The target is an AMIN domain-containing protein from Cyanobacteriota. Its binding site is a set of β-strands and the loops around them, approached here by a 73-residue helical minibinder.

Target sequence: MLKPFGFGILATLVTVSSVMTPAAAQNPPKPTVTPAPEAQFIPRARVELKGDRVNIMLVNKTNAAISYQAVGDTQVRTLPGRGTVMLQGLRVPTTLTLDRQDSGLLQVTPKQSQKAPGTIEVTLETNTDLGTDSPTMRVEENGSIFLY

Starting binder: QEFDFESIEEFEKYLNKNYPKEAYSGEFQSFKFLFDLYEKNKKGEIKIDEKFIKKLLKKQYKRMMKYLKKYLQ

Structure prediction before any mutation:
Amino acid sequence: MLKPFGFGILATLVTVSSVMTPAAAQNPPKPTVTPAPEAQFIPRARVELKGDRVNIMLVNKTNAAISYQAVGDTQVRTLPGRGTVMLQGLRVPTTLTLDRQDSGLLQVTPKQSQKAPGTIEVTLETNTDLGTDSPTMRVEENGSIFLY
Amino acid sequence: QEFDFESIEEFEKYLNKNYPKEAYSGEFQSFKFLFDLYEKNKKGEIKIDEKFIKKLLKKQYKRMMKYLKKYLQ
């Protein structure tokens, strides 16, 4: 049975190397930057924590329903299109995963709430750029916020 | 359409073998982060919905394929 389908696709993608332009094929692509681990991911925002806890407000500015889960704290839940939800008292470090149920791309923009310390306002918008669709937000113990 | 997670694990091994950690791009680090969550859940170290994490991994796999295709062209 030909069931290495995912890796058969990867083997086919290795075959894509055979269709590279002559100049590119003569010099195999290599990273132009050799970063230290973690240095490639710059904090997108910061929050002033309330002790070891954070609140996260999700503001869905799309018409699509969004599935989300605070890892270890909630089950998978649904935020309706144009909806807002507050996740209160999450212990840092915490990880929030997000997915548009319509398989569309999502722009995630976290910022410190102007109304209360210890609260992150996360704006969720439509996105047309595959390179910026990051499904995961991590809030570290020092209040640094990363998107993965 | 269900994603074969044995293929994801084989893909991760392929990446580690062929792309050293010094070549981490944003797409690779995103995949590695999600894969770590997936493995920790399988070991019982964290709780994340398995169907949900598999869907996220499949989406990230597709992004990485586009990255690899762009990088090689």

No experimental data stand behind these structures or binding outcomes; all are predictions.

At the start, F33 on binder helix 2 lies against target T95, T136 and Y148, while F52 on binder helix 3 covers a patch around target Q69 and T97. The loop between these helices hydrogen-bonds through its backbone to target Q69 and G72. Each trial makes replacements in the working design, the best binder so far.

Trial 1 is Q60→N in helix 3, where the glutamine grazes target P135. In terms of binding, this presumably makes the binder inferior to the working design, and it is dropped. The variant cannot be placed reliably on the target, so why the shorter amide costs anything is unclear.

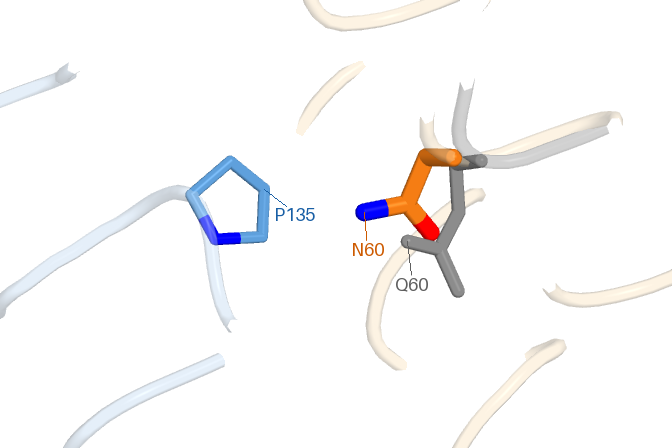
Q60→N beside target P135, with the old side chain gray, the new one orange and the target's residues blue. Here and below, any dashes link polar atoms that lie close in one sampled model; the text counts only contacts that most of the models share.

Trial 2 is Y14→F in helix 1, at a tyrosine with no lasting target contact. The result is likely a poorer binder, and Y14 stays. F14 finds no partner either, but the binder shifts and its loop loses contacts with target Q69, V71 and G72. Removing the hydroxyl may act indirectly, through the binder's own packing.

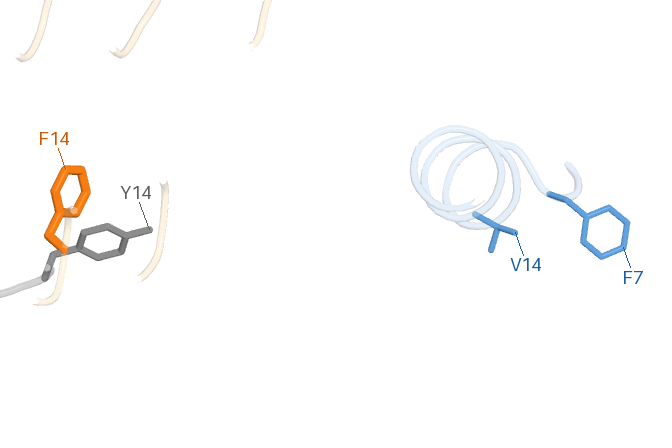
Y14→F, shown with target F7 and V14.

Trial 3 is E27→Q in helix 2, where the glutamate brushes target G131. The replacement is predicted to benefit binding and enters the working design. Q27 only skims target L130 and G131, but in the adjusted pose binder K59 hydrogen-bonds to the backbone of target R100, and binder R63 meets target L105. Shedding a negative charge may ease the approach to the loop bearing target D133.

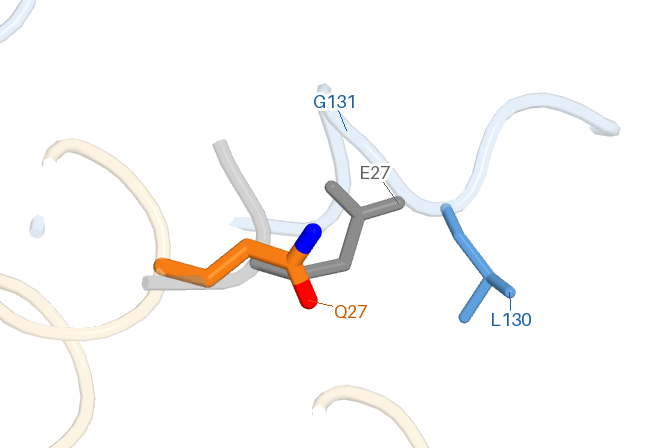
E27→Q beside target L130 and G131.

Trial 4 is D36→G, at a helix 2 aspartate with no regular target partner. Relative to the working design, it seems to leave complex formation unaffected and is not kept. Glycine also makes no stable contact, consistent with a position outside the interface.

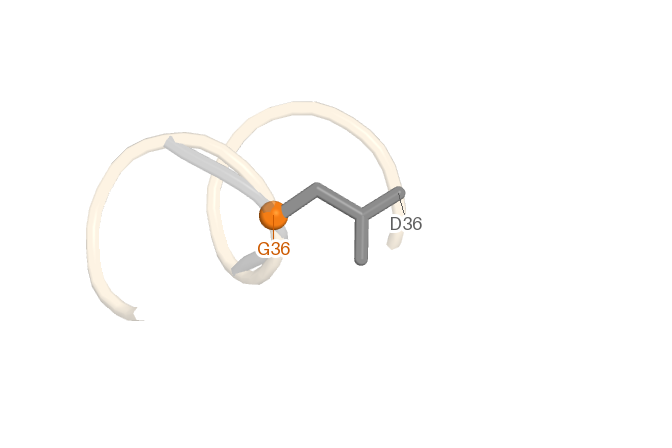
D36→G, with no target residue near enough to draw.

Trial 5 is R63→W in helix 3. The arginine hydrogen-bonds to the backbone of target S103 and G104, rests on L105 and L130, and forms a salt bridge with D133. Predicted affinity stays about the same, so R63 remains. Tryptophan keeps only the leucine contacts, and other binder contacts with target T97 and R100 lapse. New hydrogen bonds elsewhere, to target Q40 and G104, may offset these losses.

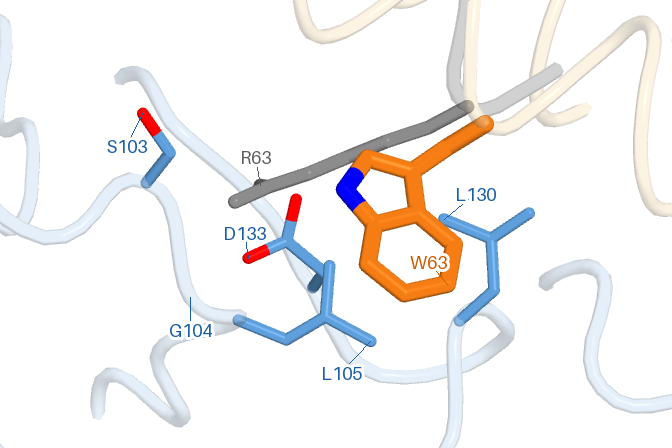
R63→W among target S103, G104, L105, L130 and D133.

Trial 6 is E39→V, at a helix 2 glutamate that does not engage the target. This presumably leaves binding on par with the working design, and it is not adopted. Valine is likewise unengaged. Binder G26 gains a backbone hydrogen bond to target Q40 while binder Y67 leaves target L130, perhaps an even trade.

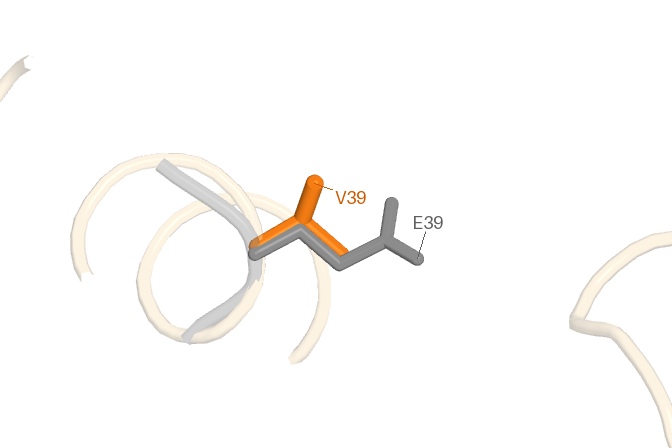
E39→V, with no target residue in drawing range.

Trial 7 is S25→P + D49→L. S25 in helix 2 has no settled contact, while D49 in the loop lies on target V76 and bonds through its backbone to target Q69. The pair likely gives a much poorer binder and is discarded. L49 keeps both contacts and P25 makes none, so these do not explain the drop. Proline may disturb the helix, or the loop may need aspartate; the effects cannot be separated.

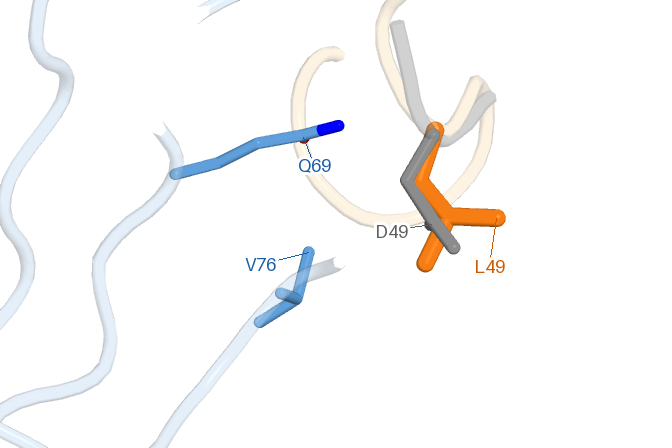
D49→L beside target Q69 and V76.

Trial 8 is E12→W in helix 1, where the glutamate has no persistent target contact. It is predicted to be strongly detrimental to binding, and E12 stays. W12 gains no partner, although the pose moves and binder Y61 meets target F7. The contacts offer no clear cause.

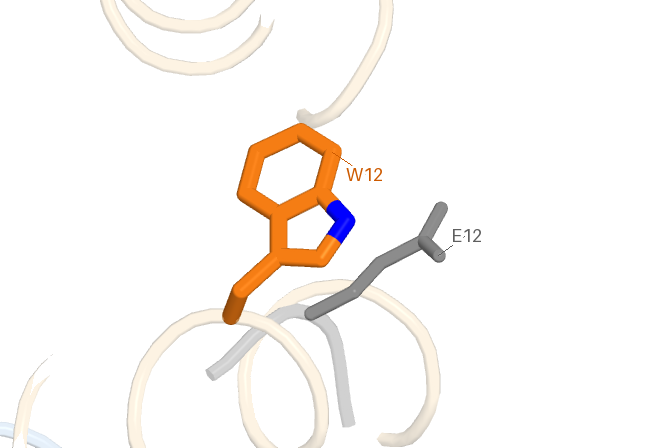
E12→W, with no target residue close enough to show.

Trial 9 is D49→K, changing only the loop residue that touches target Q69 and V76. It seems to disfavor complex formation and is set aside. Lysine retains just a faint touch on Q69, and binder F52 loses target Y68 and Q69. The short, acidic aspartate may help position the loop and the adjoining helix 3.

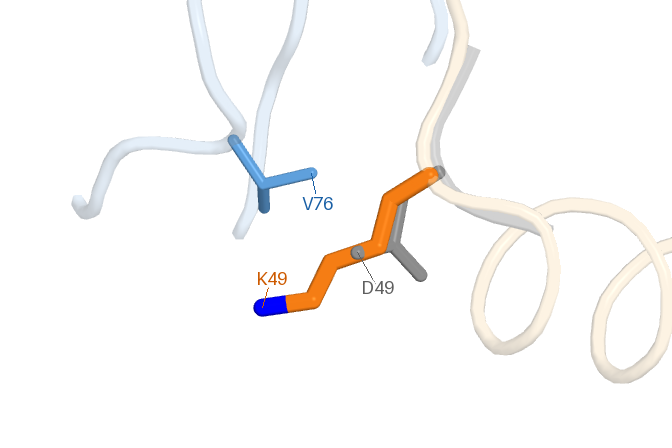
D49→K beside target V76.

Trial 10 is Q29→R in helix 2, where the glutamine now rests on target F41. Predicted affinity goes up, and R29 joins the working design. Arginine keeps F41 and also reaches target Y148. Its long chain and flat, charged end generally suit aromatic rings, which plausibly explains the gain.

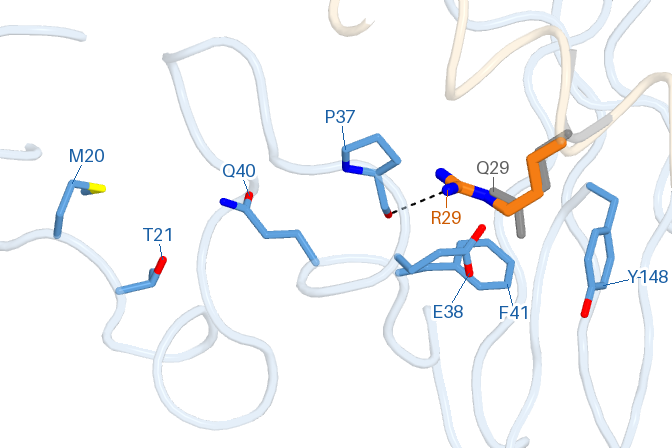
Q29→R with nearby target residues, including Q40, F41 and Y148.

Trial 11 is L34→Y + L56→P. L34 in helix 2 lightly touches target T97, P135 and T136, and L56 in helix 3 sits against target T97 and D99. The pair presumably makes the binder far inferior and is rejected. Y34 hydrogen-bonds to target T136 and the Y148 backbone, but P56 only grazes target P135, and binder F33 loses target T95 and R138. Proline may distort helix 3, though crowding by tyrosine could also contribute.

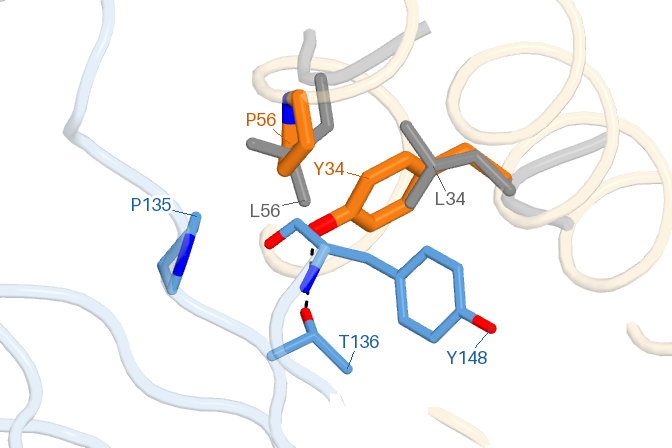
L34→Y + L56→P with target P135, T136 and Y148.

Trial 12 is F33→W in helix 2, where the phenylalanine nestles against target T95, T136, R138 and Y148. This is likely a far poorer binder, so F33 is retained. Tryptophan holds only R138 and Y148, and packing elsewhere against target D99 and L130 is lost. The larger ring probably fits this patch badly and displaces the binder.

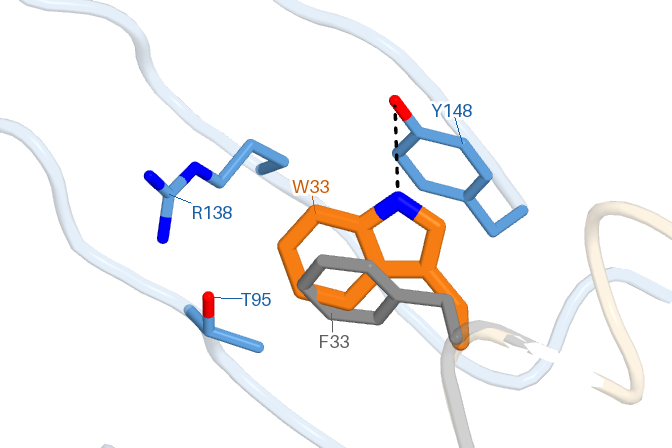
F33→W against target T95, R138 and Y148.

Trial 13 is Y14→W + Q60→K. Y14 has no consistent target partner, and Q60 just reaches target D133 and P135. Together they are predicted to be beneficial for binding, and both are carried forward. W14 makes no lasting contact, whereas K60 forms a salt bridge with D133 and a hydrogen bond to its backbone. Binder K59 gains a hydrogen bond to target S103, while binder K55 loses its salt bridge to target D99. The new charge pair is a plausible cause, but neither replacement is tested alone.

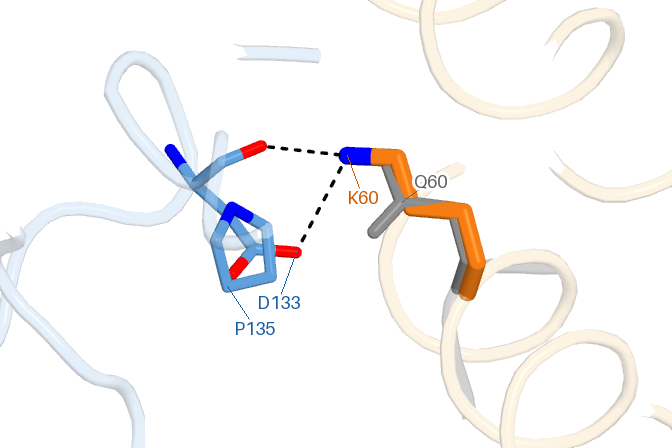
Q60→K beside target D133 and P135.

Trial 14 is E22→K + F52→H. E22 in helix 2 lies on target P35, and F52 spans target S67, Y68, Q69, V76, T97 and D99. The pair seems to leave complex formation about unchanged and is not kept. K22 brushes target A36 and E38, while H52 covers only S67, V76 and T97. New hydrogen bonds, from H52 to T97 and from binder S25 to target E38, may compensate for the reduced packing.

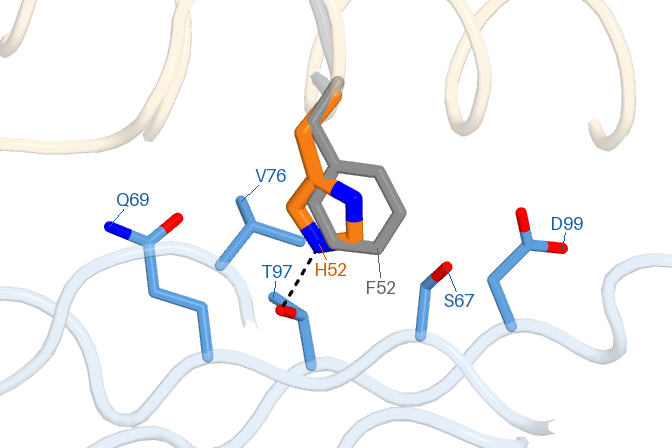
F52→H among target S67, Q69, V76, T97 and D99.

Trial 15 is D49→H + K66→W. D49 contacts target Q69 and V76, and K66 in helix 3 leans on target L130. Predicted affinity goes down, and the working design stands. Both new residues preserve those contacts, and binder K55 regains target D99, but binder I46 loses target V71 and binder F52 loses target T97. That lost packing may account for the decline, with either replacement responsible.

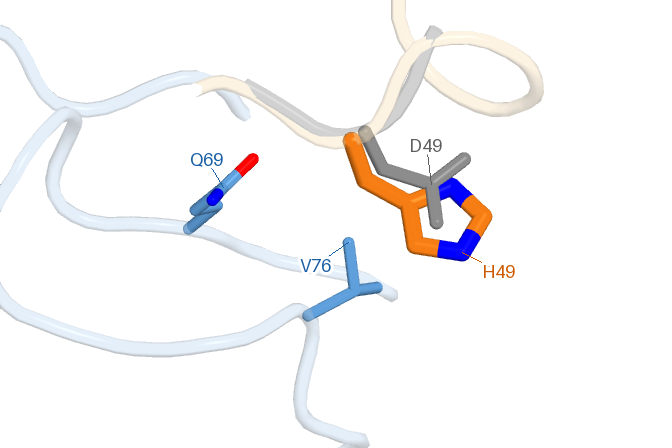
D49→H beside target Q69 and V76.

Trial 16 is E22→F + K47→I. E22 touches target P35, and K47 in the loop bonds backbone to backbone with target G72. The pair presumably makes the binder inferior and is dropped. I47 keeps the bond, which needs no particular side chain, but F22 has no stable partner and binder F52 leaves target T97. These losses may outweigh new hydrogen bonds from binder Q27 to the backbone of target G131 and D133.

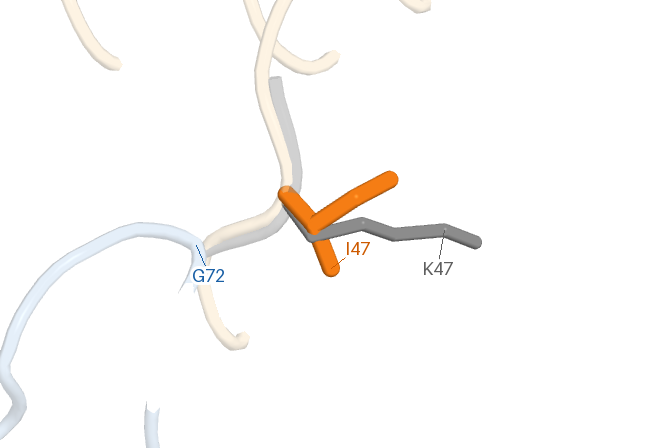
K47→I beside target G72.

The best design overall carries Y14→W + E27→Q + Q29→R + Q60→K. It is predicted to bind far better than the starting binder, with a confidently modelled interface.

Final binder: QEFDFESIEEFEKWLNKNYPKEAYSGQFRSFKFLFDLYEKNKKGEIKIDEKFIKKLLKKKYKRMMKYLKKYLQ

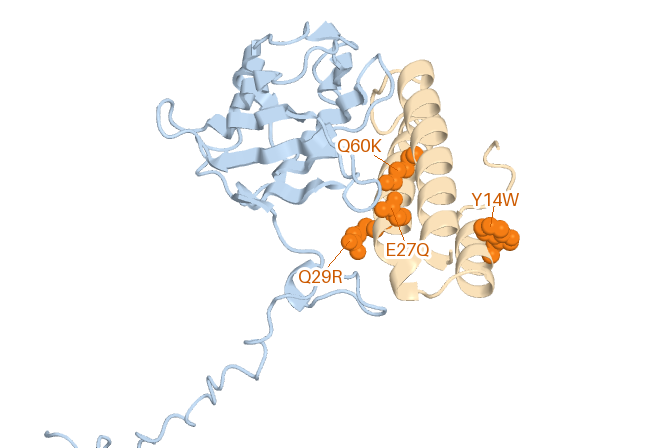
The whole final complex, with the target pale blue, the binder pale orange and the side chains changed from the start as orange spheres.

The predictions favor a binder that sets two moderately sized rings on the target's strands: F33 against target T95, T136, R138 and Y148, and F52, supported by L56, around target Q69 and T97. Histidine at binder position 52 appears tolerable, at least alongside E22→K. Between the rings, binder residues 46 to 49 supply backbone hydrogen bonds and pack against target V71 and V76.

Around this core, long basic side chains are favored: binder K59 for target D99, binder K60 and R63 for target D133, and binder R29 for target F41 and Y148. Neutral glutamine is preferred to glutamate at binder position 27. The predictions argue against tryptophan at 33, against replacing D49 and against helical prolines, although the prolines and two of the D49 replacements appear only in pairs. They also disfavor E12→W and Y14→F, so a position without target contacts is not necessarily free to change.